# Reading a ferredoxin interface one side chain at a time

An arginine stood out on the surface of the target, ferredoxin: three aspartates of the starting binder converged on its positive charge, while a leucine and a phenylalanine rested against it. The binder was a helical miniprotein of 88 residues. All structures and effects on binding described here were predicted by computer, not measured.

Target sequence: MNVNHFLQTHPQNLTNIEGLTACIKSCYACSEACTLCADACLAEEEVARLRRCIRTCLDCAAICEVTGQVVARQTEVNPKLLRAQLEACATACNICAMECESHAEHHEHCQLCAKSCRACEKACQELLTTL

Starting binder: QTLEEIADRLLDILDYIAQQMHDMSEEEAQMYIRAVHLAFDVYYALKKGDYSNLEEYRRKIEEAAELVKELEKRLAEYLKREAAASSQ

Here is the predicted structure of the unmutated complex.
Amino acid sequence: MNVNHFLQTHPQNLTNIEGLTACIKSCYACSEACTLCADACLAEEEVARLRRCIRTCLDCAAICEVTGQVVARQTEVNPKLLRAQLEACATACNICAMECESHAEHHEHCQLCAKSCRACEKACQELLTTL
Amino acid sequence: QTLEEIADRLLDILDYIAQQMHDMSEEEAQMYIRAVHLAFDVYYALKKGDYSNLEEYRRKIEEAAELVKELEKRLAEYLKREAAASSQ
Repeated sequence: MNVNHFLQTHPQNLTNIEGLTACIKSCYACSEACTLCADACLAEEEVARLRRCIRTCLDCAAICEVTGQVVARQTEVNPKLLRAQLEACATACNICAMECESHAEHHEHCQLCAKSCRACEKACQELLTTL
Repeated sequence: QTLEEIADRLLDILDYIAQQMHDMSEEEAQMYIRAVHLAFDVYYALKKGDYSNLEEYRRKIEEAAELVKELEKRLAEYLKREAAASSQ
């Protein structure tokens, strides 16, 4: 998806197109990674040891998907709502990244998910600094 | 207790710590991640019947146990602070 190009065509003059692009792309990518990781965890033989990882991935997937949608809506932005959602997303990504990192040496899907969560956490935090 | 049983026990304790301690410092998070990695290394190796490096496994379990011991102390302090805060 060419998020940067879409934002450039927006009828209102958007500022910080790079920050918006990074956050939107990272949120959707993280939602996908967390969804795939949670399902892969369910298929592992020692699934009971991955229960918390599955739960945090499911939370992060849902929160990141909504966050990507909210950030993409640049018309009539409510800054209080946007800040609250970005803070929630950064928190969810941080929790999920830590849990996935604890499993990354033994499950490649957890390694990939943790990287996506760290990228999304960073993108949310950086966008927050511009609000 | 076998090394596998000890690793399994350490993983149970680490699960409990993660369930209860909702606000880890960066140092505590790294101790947690490290302890989980070490315990899983041994647990999965022995589950697959790999007994080729028992001295290394024992060393990993000893390090994991020390990390768990320290994390249990941090958890006790965390829970004490949470109890004090809620009683105000």

The binder's first helix faced target Arg49 and Arg52. Its second helix ran from target Met98 past Ser102 and His103 to loops carrying Glu105, His106, His107 and Glu46. Each design was made by mutating the binder of the current lead, the best design so far, and was compared with it.

## Design 1: p.Leu11Lys and p.Gln19Val

In the binder's first helix, Leu11 lay against target Arg49 and Gln19 grazed target Arg52. Replacing both was predicted to impair binding severely, and no reliable bound arrangement emerged. Lysine may have been repelled by the arginine, although valine could also have contributed.

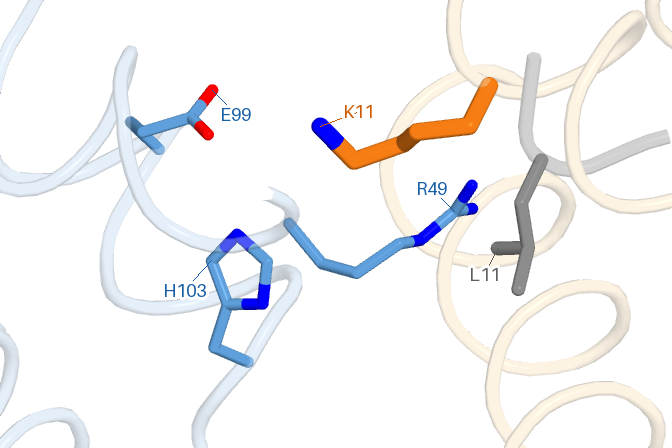
The p.Leu11Lys mutation near target Arg49, Glu99 and His103, with the old side chain in gray, the new one in orange and target residues in blue. Each close-up shows one of several predicted models, with close polar atoms joined by dashes; the text follows the consensus of the predictions, so the two can differ.

## Design 2: p.Asp15Ser

Binder Asp15, also in the first helix, formed salt bridges with target Arg49 and Arg52, plus a backbone hydrogen bond with the latter. The serine variant was predicted to bind worse. Ser15 kept no lasting contact, probably because a short, neutral side chain could not replace a carboxylate between two positive charges.

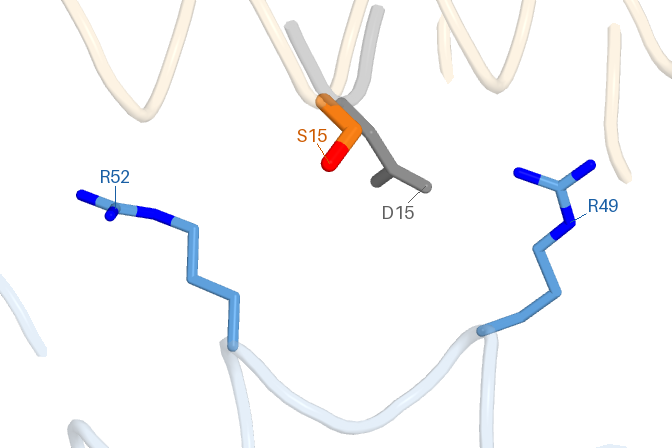
The p.Asp15Ser mutation with target Arg49 and Arg52.

## Design 3: p.Leu11Phe and p.Asp41Glu

Leu11 leaned on target Arg49, while Asp41, in the binder's second helix, hydrogen-bonded to target His106 close to the like charge of Glu105. Predicted binding fell sharply, and the binder could not be placed with confidence. Both replacements were larger, so crowding was plausible at either site.

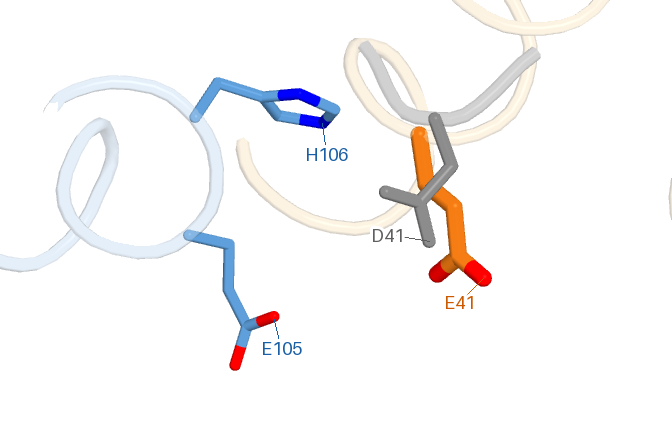
The p.Asp41Glu mutation with target Glu105 and His106.

## Design 4: p.Leu11Asp and p.Ala29Ser

Both original residues made nonpolar contacts, Leu11 with target Arg49 and Ala29, in the second helix, with target Met98. This design was predicted to bind far worse and had no dependable docked structure. Aspartate might seem a natural partner for arginine, but arginine also has a hydrocarbon stem that leucine can cover. Losing that cover, or putting a hydroxyl beside methionine, may have been costly.

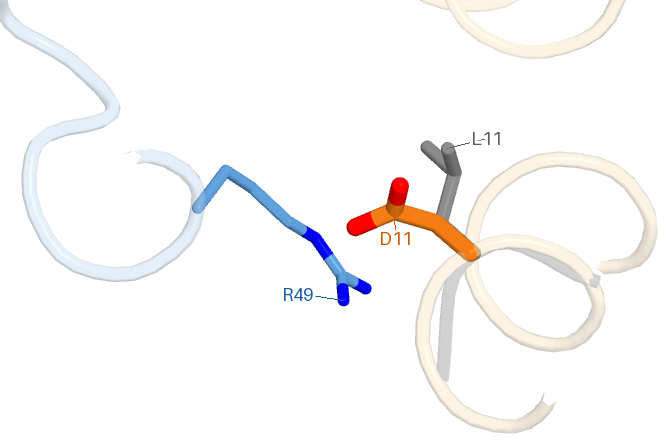
The p.Leu11Asp variant laid onto the earlier design's pose, with target Arg49.

## Design 5: p.Leu11Val and p.Met24Ile

Leu11 touched target Arg49, and Met24, in the loop between the binder's first two helices, touched target Met98. Together the mutations were predicted to impair binding. Val11 still reached Arg49, but Ile24 made no steady contact. Binder Asp8 lost its backbone hydrogen bond with Arg49, and Asp15 its salt bridge to it. The shorter reach of both replacements may have loosened the fit.

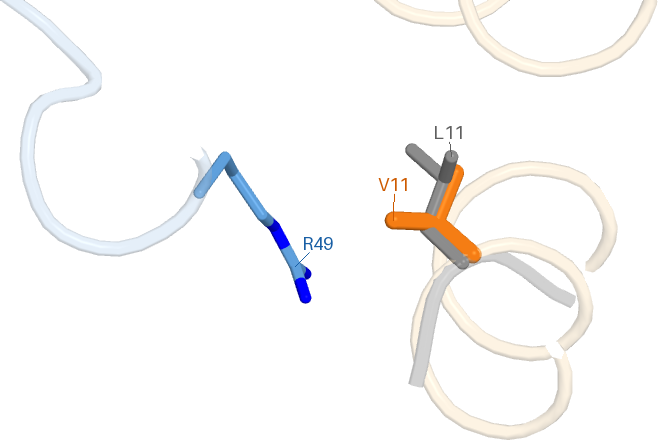
The p.Leu11Val mutation with target Arg49.

## Design 6: p.Phe40Glu

From the second helix, binder Phe40 pressed against target Arg49, His103 and His106. Glutamate was predicted to improve binding, and this design became the current lead. Glu40 hydrogen-bonded to His103, and binder Tyr32 settled against target Ser102. A pocket lined by arginine and histidines apparently suited a hydrogen-bond acceptor better than a nonpolar ring.

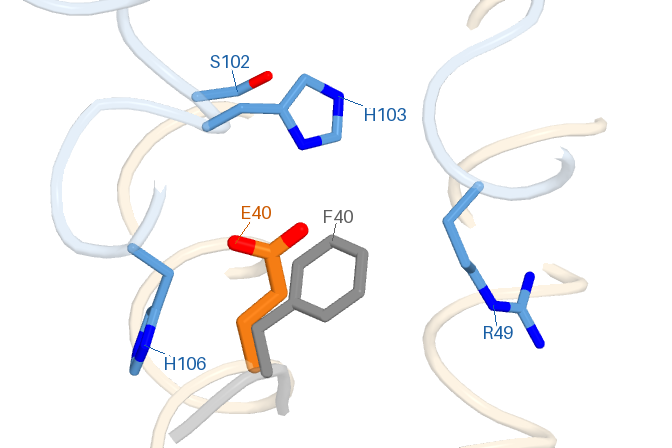
The p.Phe40Glu mutation with target Arg49, Ser102, His103 and His106.

## Design 7: p.Leu11Arg and p.Asp41His

In the current lead, Leu11 still met target Arg49 and Asp41 hydrogen-bonded to target His106. The prediction for this pair was weaker binding.

Arg11 formed a salt bridge with target Glu46 but lay against the like-charged Arg49. His41 bonded to target Glu105 instead of His106, and binder Tyr44 gained a hydrogen bond to Glu46. Meanwhile, binder Asp8 and Asp15 each lost an interaction with Arg49, and Ala18 left target Arg52. The new bonds seemingly failed to repay the disturbance along the first helix.

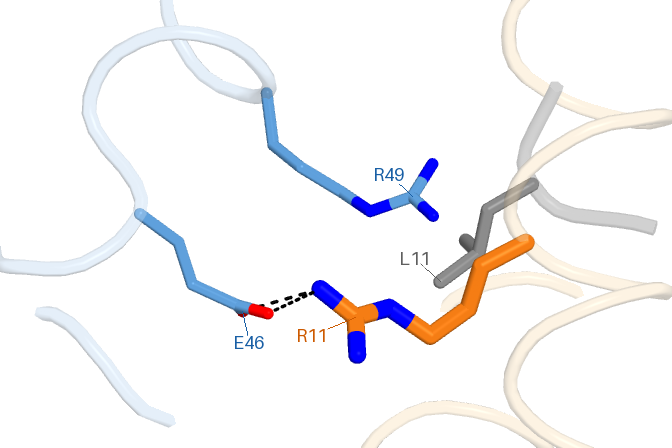
The p.Leu11Arg mutation with target Glu46 and Arg49.

## Design 8: p.Asp15Glu and p.Gln19Trp

Binder Asp15 had a salt bridge to target Arg49, whereas Gln19 only brushed target Arg52. The double mutant was predicted to bind better and took over as the current lead, retaining Glu40.

Glu15 reached target Arg51, and Trp19 lay against target Arg52 and Arg55. Binder Tyr43 gained contact with Arg49, although Asp8 lost its backbone hydrogen bond there. Glutamate keeps the negative charge with more reach, and tryptophan offers arginines a broad aromatic face, so either could have helped.

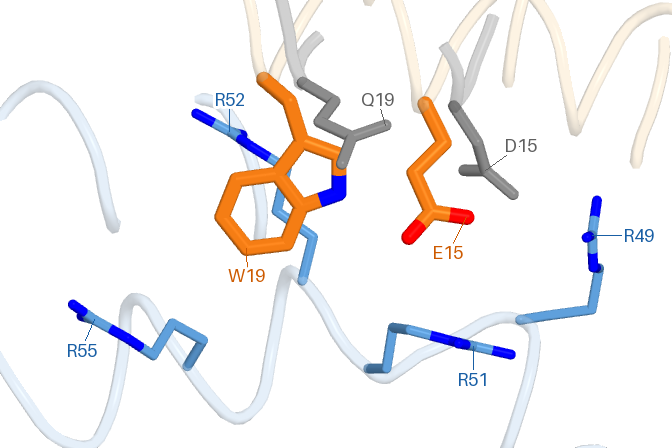
The p.Asp15Glu and p.Gln19Trp mutations with target Arg49, Arg51, Arg52 and Arg55.

## Design 9: p.His37Phe

His37, in the binder's second helix, hydrogen-bonded to target Glu105 and the backbone of Glu101 and Ser102, also resting on Ser102 and Glu105. Phenylalanine was predicted to impair binding greatly. It merely lay against Glu105, and binder Asp41 was no longer close to that glutamate. A bulky ring unable to hydrogen-bond was probably a poor neighbor for these polar groups.

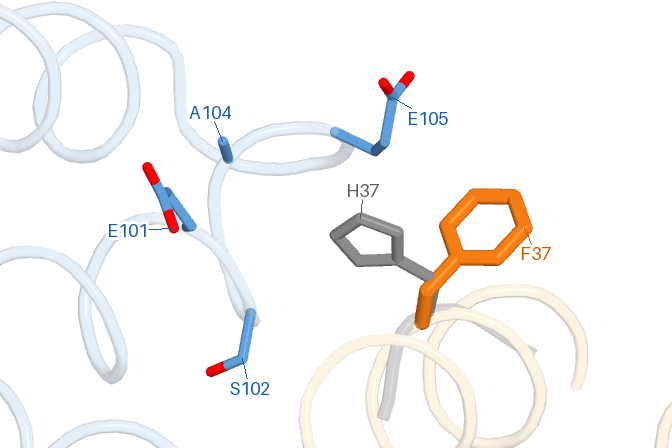
The p.His37Phe mutation with target Glu101, Ser102, Ala104 and Glu105.

## Design 10: p.Ala18Leu and p.Tyr44Arg

Ala18, in the first helix, sat against target Arg52 with a backbone hydrogen bond. Tyr44, in the second, contacted target Glu46 and His106 and hydrogen-bonded to His107. Much worse binding was predicted, with no trustworthy model of the complex. Leucine may have overfilled a tight space, or the tyrosine's ring and hydroxyl may have been missed.

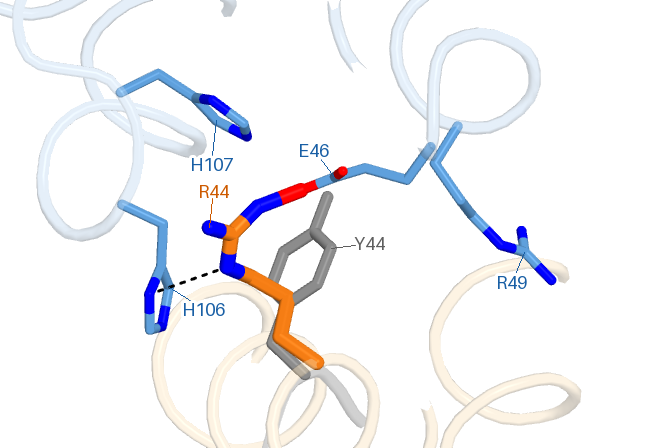
The p.Tyr44Arg mutation with target Glu46, Arg49, His106 and His107.

## Design 11: p.Trp19Gly and p.Met24Trp

Binder Trp19 covered target Arg52 and Arg55, while Met24 now scarcely reached target Met98. This exchange was predicted to leave binding about the same, so the current lead stayed.

Gly19 hardly met Arg52, but Trp24 lay against Met98. Binder Glu15 shifted from target Arg51 to Arg49, Tyr43 left Arg49, and Asp8 and Asp41 regained backbone hydrogen bonds with Arg49 and target His106, respectively. Gains may have offset losses, or Trp19 may have contributed little.

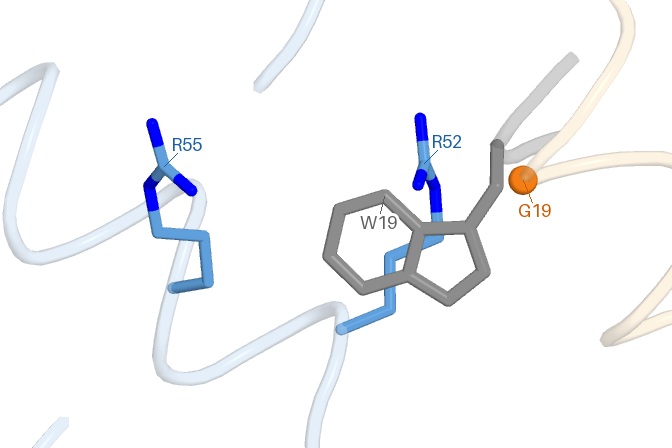
The p.Trp19Gly mutation with target Arg52 and Arg55.

## Design 12: p.Asp41Ser

Binder Asp41 hydrogen-bonded to target His106 while sitting near the negative charge of Glu105. With serine, the binder was predicted to bind worse. Ser41 made only glancing contact with His106, suggesting that the hydrogen bond had been worth more than the repulsion cost.

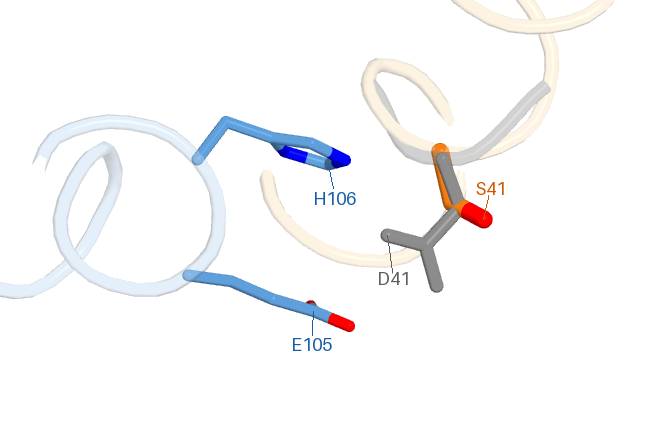
The p.Asp41Ser mutation with target Glu105 and His106.

## Design 13: p.Ala29Gln and p.His37Ser

Binder Ala29 touched target Met98, and His37 hydrogen-bonded to target Glu105 and the backbone of Glu101 and Ser102. The pair was predicted to improve binding and joined Glu15, Trp19 and Glu40 in the new current lead.

Gln29 kept the Met98 contact and added a hydrogen bond to target Asn94, while binder Tyr32 gained contact with target Glu99. Ser37 only skimmed Ser102 and Glu105. The histidine's bonds were thus dispensable here, perhaps because small, polar serine avoided the mismatch phenylalanine had introduced. Neither mutation could be credited alone.

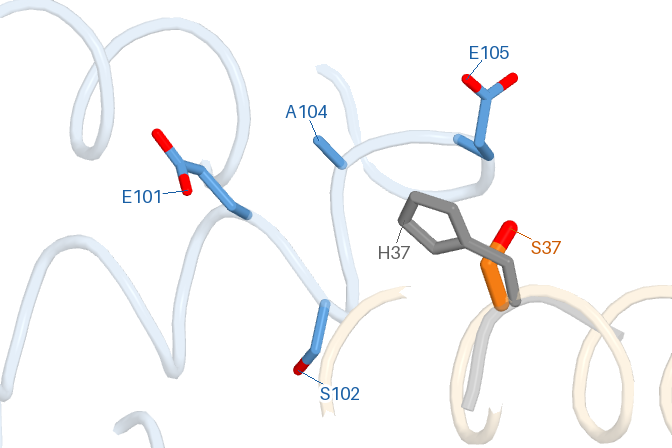
The p.His37Ser mutation with target Glu101, Ser102, Ala104 and Glu105.

## Design 14: p.Tyr32Arg and p.Leu54Tyr

Tyr32, in the binder's second helix, lay across target Met98, Glu99 and Ser102 and hydrogen-bonded to Glu99. Leu54, in the third helix, had no stable target contact. These mutations were predicted to weaken binding drastically.

Arg32 formed a salt bridge with Glu99 and bonded to the Met98 backbone, but approached the positive charge of target Arg52. Binder Gln29 lost its bond to target Asn94. Tyr54 also stayed clear of the target, making position 32 the likelier cause.

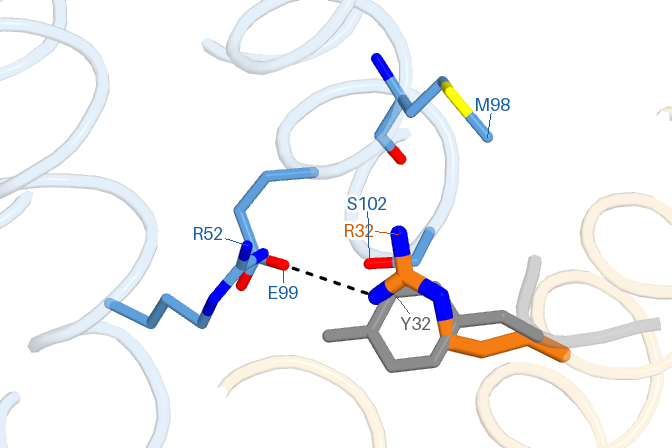
The p.Tyr32Arg mutation with target Arg52, Met98, Glu99 and Ser102.

## Design 15: p.Glu4Leu and p.Tyr32Arg

Glu4, in the binder's first helix, made no sustained target contact, whereas Tyr32 spanned target Met98, Glu99 and Ser102. The variant was predicted to bind worse.

Leu4 remained out of contact, and Arg32 again paired with Glu99 near target Arg52. Binder Gln29 traded target Asn94 for Glu101 and the Met98 backbone, and Glu40 touched target His106. Binder Ile33 lost contact with Met98 and Ser102, suggesting a less snug second helix.

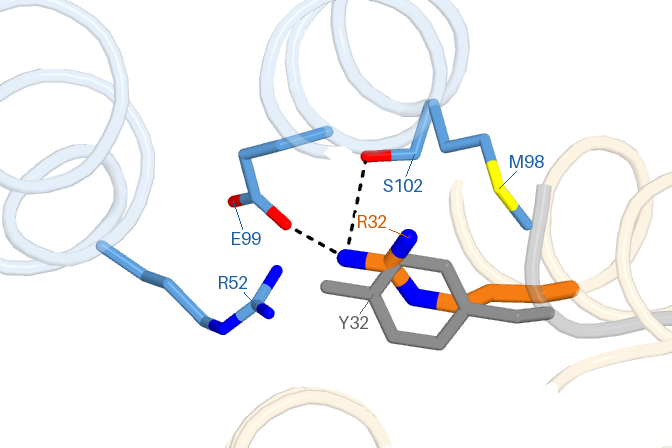
The p.Tyr32Arg mutation, made alongside p.Glu4Leu, with target Arg52, Met98, Glu99 and Ser102.

## Design 16: p.Tyr32Arg

Here the only residue replaced was binder Tyr32, with its ring against target Met98, Glu99 and Ser102 and its hydrogen bond to Glu99. Arginine alone was predicted to impair binding severely.

Arg32 engaged Glu99 and the Met98 backbone, and binder Gln29, Ile33 and Glu40 rearranged as in design 15. Lost ring packing and repulsion from target Arg52 probably outweighed the salt bridge. The contacts did not explain the milder decline with Leu4.

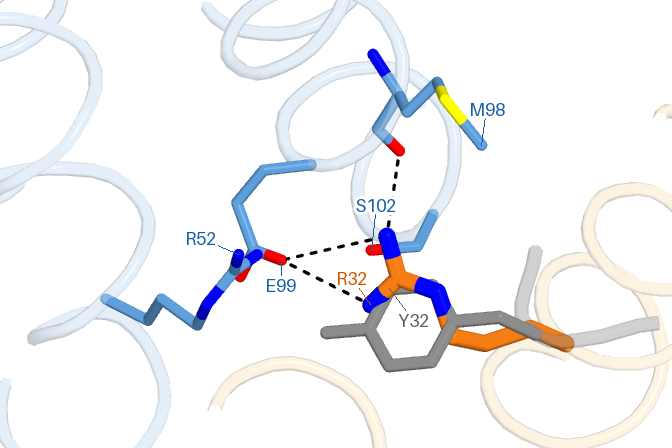
The p.Tyr32Arg mutation on its own, with target Arg52, Met98, Glu99 and Ser102.

## The final binder

Design 13 was the best overall, carrying p.Asp15Glu, p.Gln19Trp, p.Ala29Gln, p.His37Ser and p.Phe40Glu. It was predicted to bind far better than the starting binder, with a confidently modelled interface.

Final binder: QTLEEIADRLLDILEYIAWQMHDMSEEEQQMYIRAVSLAEDVYYALKKGDYSNLEEYRRKIEEAAELVKELEKRLAEYLKREAAASSQ

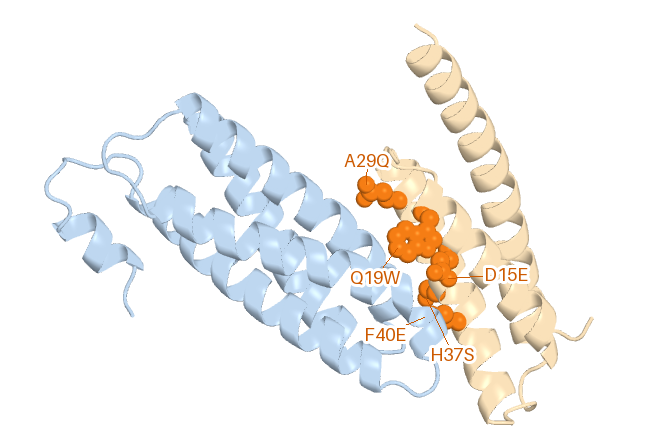
The whole final complex, with the target in pale blue, the binder in pale orange and the side chains that differ from the start as orange spheres.

## What this target wants from a binder

Along the first helix, the predictions favored acidic side chains facing the target's arginines. In the final model, binder Asp8, Asp12 and Glu15 formed salt bridges with target Arg49, and Glu15 also paired with Arg51. Leucine was the safest choice at binder position 11, although every alternative came with a second mutation. Ala18 and Trp19 met target Arg52, but the tryptophan was not shown to be essential.

Along the second helix, they favored packing combined with hydrogen bonding: binder Gln29, Tyr32, Ile33 and Val36 covered the target's Asn94 to Ser102 stretch. Position 37 accepted histidine or, alongside Gln29, serine. Carboxylates at binder positions 40 and 41 suited target His103 and His106, while Tyr43, Tyr44 and Lys47 gathered around target Glu46.

The predictions argued against serine in place of the acids at binder positions 15 and 41, phenylalanine at 37 or 40, and arginine at 32, where even a new salt bridge came with like charge nearby and lost packing.